Side-chain replacements in a minibinder against a type-4 uracil-DNA glycosylase

The target is the type-4 uracil-DNA glycosylase from Ferrovibrio.

Target sequence: MNATEIPDFPPSLLDVALFYAEAGVDEAIGEQPVDRTVAPPPRPQAKPQPTAAVPPAAAAGPALGSGVQAALAARAPQPVSLTAQAAESAATSAARACNTIAELEAAIRAFDGCGLKATATNTVIARGNPQAPLMIVGEAPGRDEDAQGLPFVGESGQLLDKMLKAIGRDESNVYISNMLFWRPPGNRDPSTEEIVACRPFIERLIELVQPKVLVCTGKFSTATLLGTTQGITRVRGRWHEYAKGDVKVPAMPMLHPAYLLRQPGVKREAWRDMLELAAKLDELGA

Starting binder sequence: MSEKEKEIKELKEQFKKTKEQMAAMVEMMTGIPFDYDSSDNPNIDTNKFAEQLLKRMIKFGILFALPPFIKLVIKLRKLKKKILELEQ

Folding the sequences together gives this model.
Amino acid sequence: MNATEIPDFPPSLLDVALFYAEAGVDEAIGEQPVDRTVAPPPRPQAKPQPTAAVPPAAAAGPALGSGVQAALAARAPQPVSLTAQAAESAATSAARACNTIAELEAAIRAFDGCGLKATATNTVIARGNPQAPLMIVGEAPGRDEDAQGLPFVGESGQLLDKMLKAIGRDESNVYISNMLFWRPPGNRDPSTEEIVACRPFIERLIELVQPKVLVCTGKFSTATLLGTTQGITRVRGRWHEYAKGDVKVPAMPMLHPAYLLRQPGVKREAWRDMLELAAKLDELGA
Amino acid sequence: MSEKEKEIKELKEQFKKTKEQMAAMVEMMTGIPFDYDSSDNPNIDTNKFAEQLLKRMIKFGILFALPPFIKLVIKLRKLKKKILELEQ
């Protein structure tokens, strides 16, 4: 329909929507997203309640008091082993020596401080454009990723590709990696030791890529890179800040695409997060 | 290839990608594939294409995505107009 002509019949819904958009109404609705590049304030910790919060001890008696002590210890964060600290230190030294992505990839492939390497078929590092303004960090390779040597190529990766396409993004303007570079057997969750051992490499990769925006998909990448103690469902879609070395960029926790495959009912929330991501990228000229 | 032919090729690629983005936006949220002309041909009925996608957005209650969708409709119409003018 020409802008200067009046149609012979009532205007369509499309004509009405275009009319409001041309009048600038969409600027109030969608052009100025809330820009929260700072990490959210720490949540107040619930005060330990020495008497009121103590549930009754389990049926285990005093001769079995080690079970209560073990339960209390299991509630506290577990310290990493000396072996995991040594692996992290070795990874830090190796990553620091790398000044290009090619050098870092070679260092990751040569690294022996993560036990997952013994059972993995391939080292899985990254795909996409290393000069991209958007970098996405997932959690760990699965079966298809391990077989192909590329991150996010299974069903969850194909969903991620569709989500990115919906905001005009693909491998030419996205860089995709994980917290771990080797598949956990049986696709189990990453251990603290494995994350600690690999963290220096993913942090150096982010530093070498210099993205304008970071996305952390899932609870492990979010907790490790952004330092939040809240569950992913509470923090998803909110802007945090990733700050390490000379990188200081807005970062968004998102639901992992594998979770979306299991829980289709949350796709609407994931799409709202993707639209917020797209708005941030547009704001930064990315 | 002339500078004009190069520009037309570039605009047609953007036109194709804009359609793909519009369809992907609606398909992702509805879970229902959308059948459309996925080529770079600018002579399709872009208003009909956009209206069919808009109707799905209304049916599935996903109008919170309307502002970014309308920006793509505007982009698509501008690309079509420019390609057809250059091909005259």

Every structure and every effect on binding described here is a computed judgement from a model of the complex, not a measurement.

The first candidate changes binder Phe60 to Ile and Ala65 to Tyr. Phe60, in helix 2, makes a backbone hydrogen bond with target Arg268, while Ala65, in the following loop, only grazes target Trp271 and Leu275. If this pair is tested, it should come out about level with the running best, here the starting design. Neither new side chain can be placed reliably, so contacts offer no explanation, and the pair is set aside.

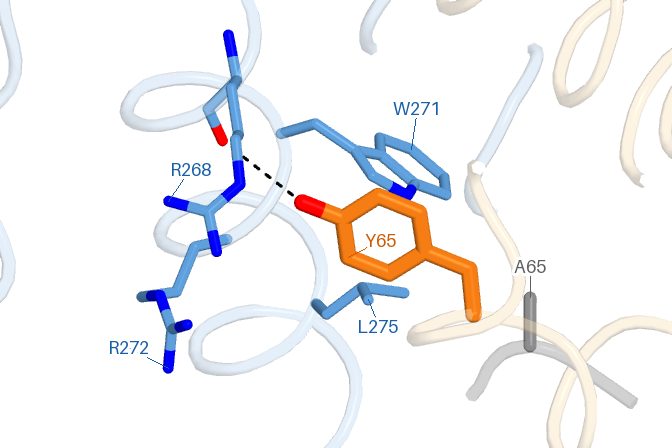
Binder Ala65 to Tyr, with the old side chain in gray, the new one in orange, and target Arg268, Trp271, Arg272 and Leu275 in blue. Only one of the repeated predictions is pictured each time, with dashes for its possible hydrogen bonds; the discussion ignores those that don't recur across predictions.

The next candidate combines Met29 to Val in binder helix 1 with Lys71 to Ile in helix 3. Met29 rests against target Trp271, whereas Lys71 has no lasting partner. Provided both replacements are present, the binder's hold on the target is predicted to stay much the same. The modelled pose is uncertain, leaving open whether the shorter valine still reaches the tryptophan, and neither replacement is kept.

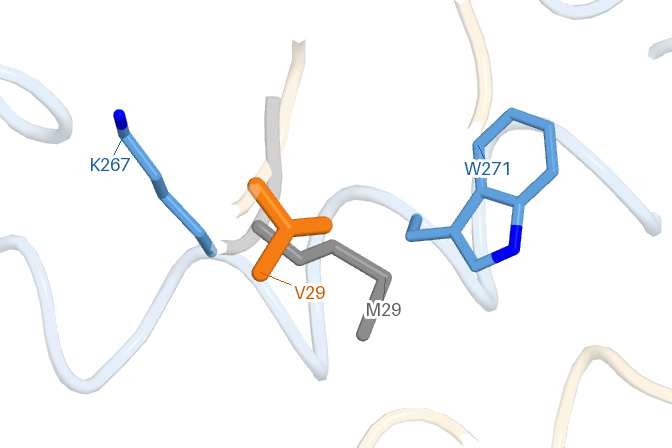
Binder Met29 to Val, shown with target Lys267 and Trp271.

Another candidate changes Glu20 to Tyr and Met25 to Leu, both in binder helix 1. Glu20 brushes target Lys165, and Met25 lies against target Trp271. For the binder in complex with the target, this variant is a predicted affinity-reducing change, and it is dropped. No dependable pose emerges. Branched leucine may fit the indole ring less well than flexible methionine, or a helpful negative charge may be lost, but the two effects cannot be separated.

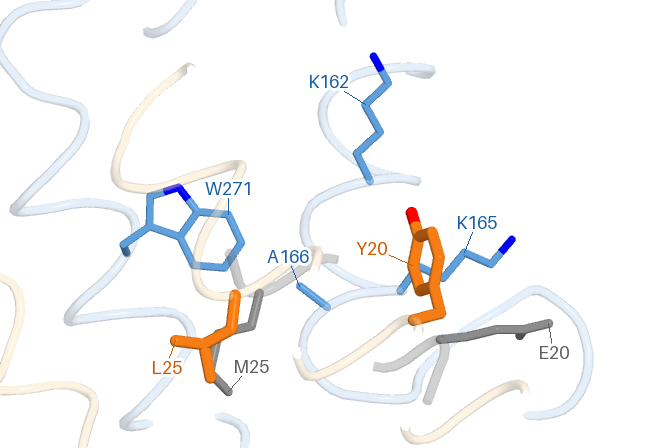
Binder Met25 to Leu and Glu20 to Tyr, shown with target Lys162, Lys165, Ala166 and Trp271.

Binder Lys71 to Arg alters a helix 3 residue that does not consistently touch the target in the starting design. When it is introduced into the running best, predicted binding is left essentially unchanged. The arginine's placement is unresolved, although a neutral result is plausible for a replacement that preserves charge. The starting design remains the running best.

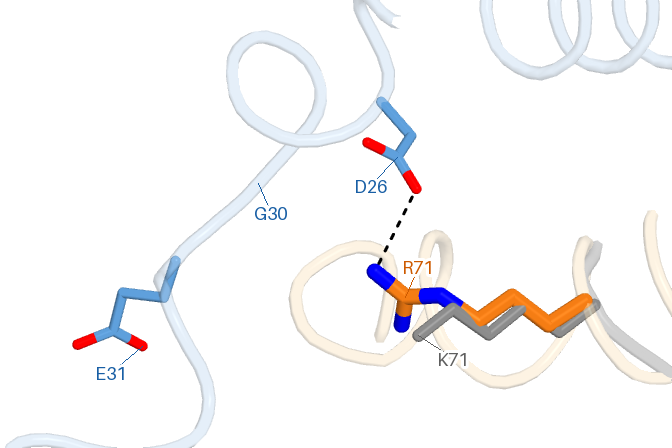
Binder Lys71 to Arg, shown with target Asp26, Gly30 and Glu31.

The following candidate pairs Met29 to Gln with Thr30 to Asp in binder helix 1. Of the old residues, only Met29 has a steady partner, target Trp271. If this pair is tested, it should come out far ahead of the running best. Gln29 lightly touches target Lys267, Arg268 and Trp271, and Asp30 makes no persistent contact. Elsewhere, binder Ala24 and Glu27 now lie against target Lys162, with Glu27 forming a salt bridge to it. A more polar, more acidic helix end may suit this basic part of the target, though neither replacement can be credited alone. Both are carried forward.

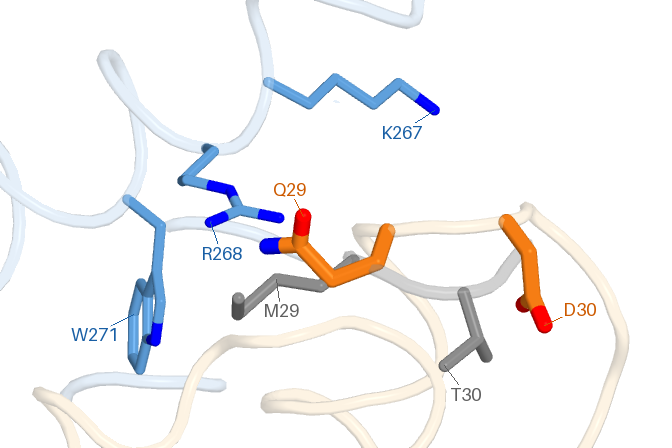
Binder Met29 to Gln and Thr30 to Asp, shown with target Lys267, Arg268 and Trp271.

In the binder loop after helix 1, Pro33 to Glu replaces a residue with no regular target contact. Provided Glu33 is present, the binder's hold on the target is expected to tighten. The glutamate finds no partner either, and binder Pro68 slips from target Leu275, so the contacts do not explain the gain. Longer-range attraction to target Lys162 or a freer loop may contribute. Glu33 joins the running best.

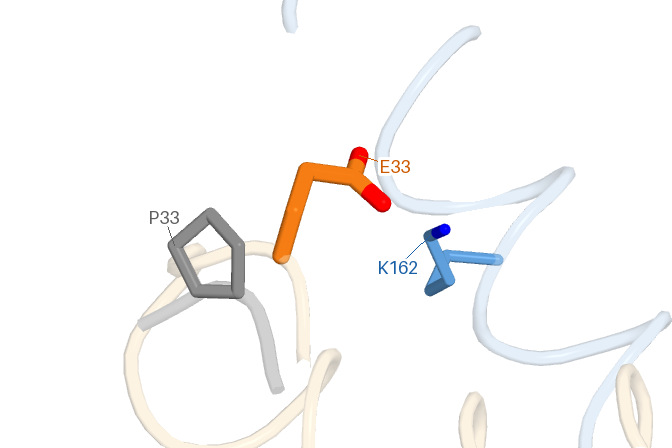
Binder Pro33 to Glu, shown with target Lys162.

The next candidate makes two replacements, Glu20 to Lys in binder helix 1 and Ile58 to Tyr in helix 2. Glu20 skims target Lys165, and Ile58 has no stable contact in the running best. For the binder in complex with the target, this variant is computed to be a strongly affinity-reducing change, and it is discarded. The pose is too uncertain to assign contacts. Lys20 may be repelled by the target's lysines, or Tyr58 may be too bulky for its surroundings, but neither is examined alone.

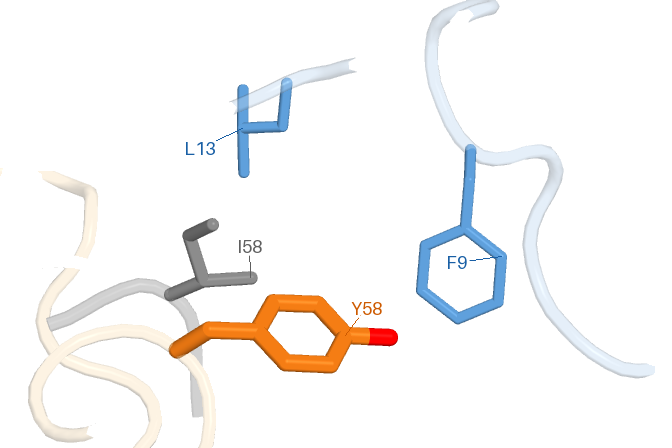
Binder Ile58 to Tyr, shown with target Phe9 and Leu13.

Binder Ala65 to Val enlarges a loop residue that now sits against target Trp271. When it is introduced into the running best, modelled binding is weakened, so alanine stays. Val65 reaches both Trp271 and Leu275 of the target, binder Met25 gains a backbone hydrogen bond with that tryptophan, and binder Ile70 meets target Ala21. Binder Ile62, however, loses its contact with target Trp271. Valine's branching close to the backbone may unsettle the loop. Size alone is a less convincing reason, since tyrosine here was tolerated, albeit alongside another replacement in an earlier design.

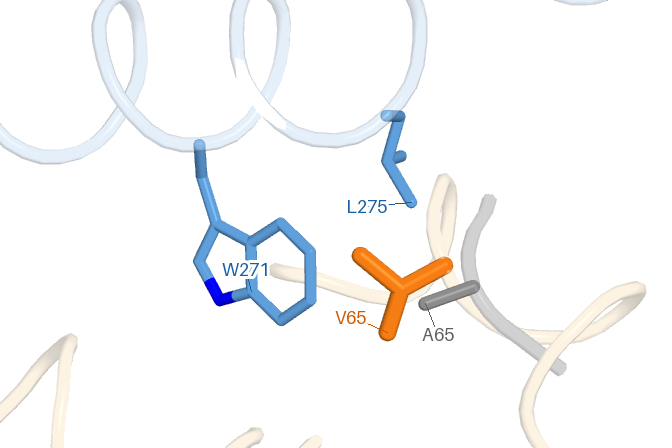
Binder Ala65 to Val, shown with target Trp271 and Leu275.

Binder Gln29 to Tyr revisits helix 1, where glutamine makes glancing contact with target Lys267, Arg268 and Trp271. If this replacement is tested, it should come out behind the running best. Tyr29 lies along target Lys267 and Arg268, with a backbone hydrogen bond to the former, while binder Met28 and Pro68 gain contact with target Lys162 and Leu275, respectively. Yet binder Ile62 again parts from target Trp271, suggesting that the ring is accommodated at the expense of more useful packing. Gln29 is retained.

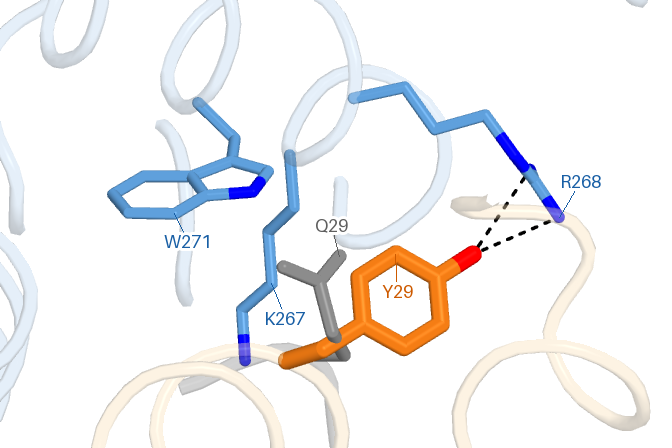
Binder Gln29 to Tyr, shown with target Lys267, Arg268 and Trp271.

Early in binder helix 3, Pro68 to Tyr replaces a residue that only just reaches target Leu275. Provided Tyr68 is present, the binder's hold on the target is predicted to tighten greatly. The ring settles against target Trp271 and Leu275, and its hydroxyl forms a hydrogen bond with the backbone of target Ala166. Binder Met28 and Arg77 gain contact with target Lys162 and Leu18, respectively, although binder Met25 leaves target Ala166 and binder Glu51 nears the like-charged target Asp15. Tyrosine probably helps by covering hydrophobic surface beyond proline's reach while anchoring its polar tip. It is carried forward.

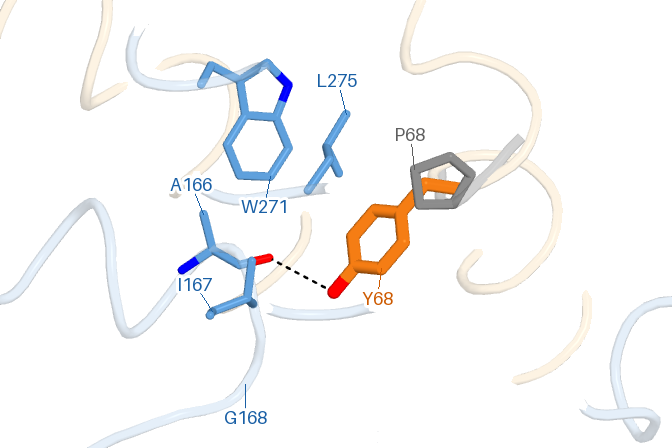
Binder Pro68 to Tyr, with the old binder laid onto the new pose, shown with target Ala166, Ile167, Gly168, Trp271 and Leu275.

Binder Phe64 to Asp changes a loop residue whose ring rests on target Trp271, Arg272 and Leu275. For the binder in complex with the target, this variant is expected to reduce affinity sharply. Asp64 forms a salt bridge with target Arg272, but the ring's packing is gone. Binder Ile62 also loses target Arg268 and Trp271, and binder Tyr68 loses its hydrogen bond. Neither the salt bridge nor new contacts from binder Met25 and Ile58 appear to make up for disrupting this hydrophobic cluster, and Phe64 is kept.

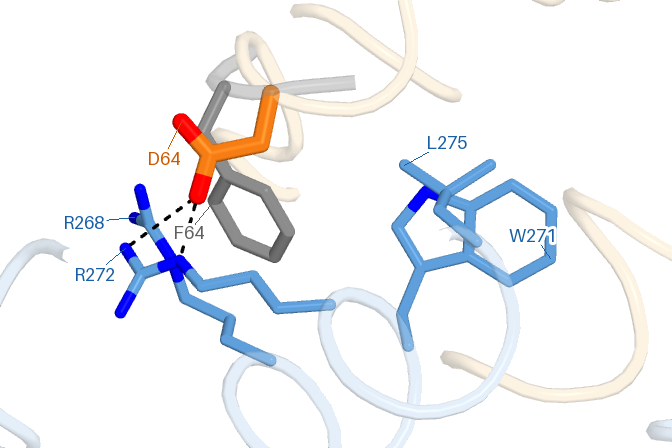
Binder Phe64 to Asp, shown with target Arg268, Trp271, Arg272 and Leu275.

Binder Lys78 to Asn removes a charge from helix 3, at a position with no consistent target partner. When it is introduced into the running best, computed binding is left essentially unchanged. Asn78 likewise stays out of the interface, which probably explains the result, and binder Arg77 loses contact with target Leu18 at no evident cost. The replacement is not adopted.

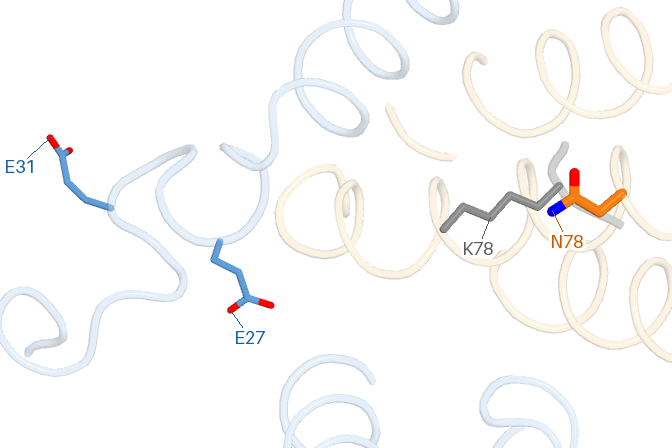
Binder Lys78 to Asn, shown with target Glu27 and Glu31.

Binder Lys55 to Glu reverses a charge in helix 2, where the lysine leans on target Phe9. If this replacement is tested, it should come out roughly level with the running best. Glu55 makes no lasting contact, which suggests that the lysine's packing contributes little. The running best is unchanged.

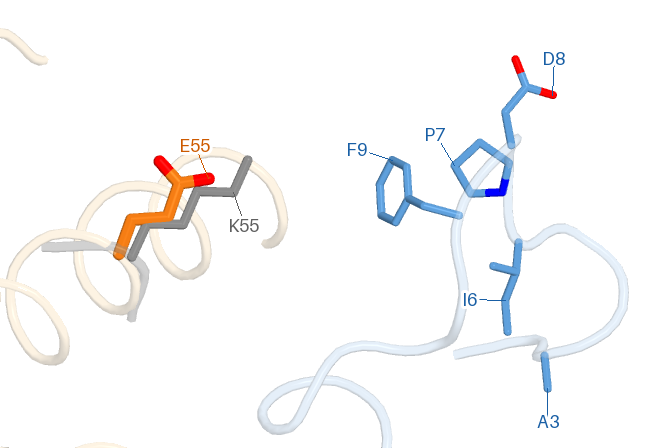
Binder Lys55 to Glu, shown with target Ala3, Ile6, Pro7, Asp8 and Phe9.

Binder Lys71 to Arg is examined again, now that this helix 3 lysine forms a salt bridge with target Asp282. Provided Arg71 is present, the binder's hold on the target is predicted to remain about the same. Arginine does not maintain the bridge, and binder Gln21 loses its hydrogen bond to the backbone of target Ala166, so neither interaction seems decisive. Lys71 stays.

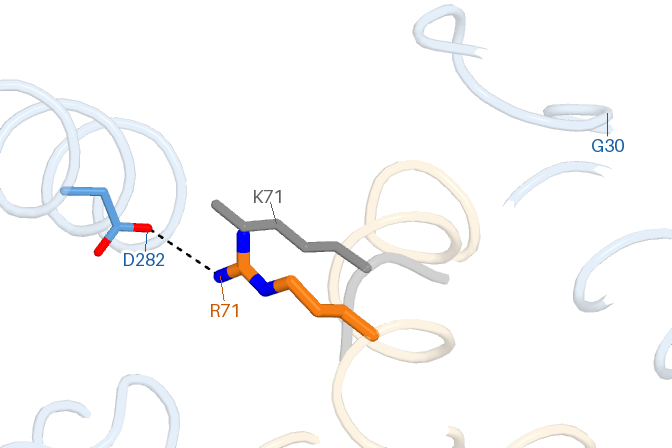
Binder Lys71 to Arg, shown with target Gly30 and Asp282.

The best design overall carries Met29 to Gln, Thr30 to Asp, Pro33 to Glu and Pro68 to Tyr. It is predicted to bind far better than the starting design, and its interface is modelled with confidence.

Final binder sequence: MSEKEKEIKELKEQFKKTKEQMAAMVEMQDGIEFDYDSSDNPNIDTNKFAEQLLKRMIKFGILFALPYFIKLVIKLRKLKKKILELEQ

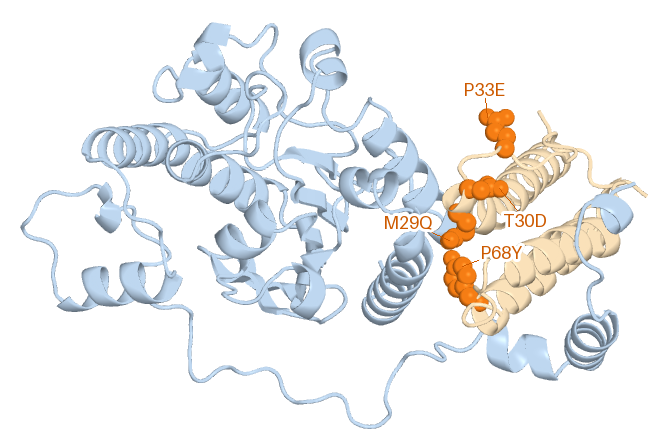
The whole final complex, with the target in pale blue, the binder in pale orange and the side chains that differ from the start as orange spheres.

Above all, the predictions favor hydrophobic cover for target Trp271 and Leu275. The binder supplies it through an aromatic ring at position 64 and a tyrosine at 68 that also reaches the backbone of target Ala166, supported by Met25, Met28, Ile62 and alanine at 65. Nonpolar binder residues Leu54, Ile58, Ile70, Val73 and Ile74 cover a second patch, formed by target Phe9, Leu14, Ala17, Leu18 and Ala21, although their individual importance is untested. Toward the target's basic Lys162, Lys267 and Arg268, the predictions favor a polar, acidic binder surface, comprising the salt-bridging Glu27, the Gln29 and Asp30 pair, and Glu33.

The predictions disfavor aspartate at binder position 64, valine at 65 and tyrosine at 29, each of which adds contacts while separating binder Ile62 from target Trp271. They also disfavor both pairs that replace binder Glu20, though the responsible residue is unknown. The replacements tried at binder positions 55, 71 and 78 make little predicted difference.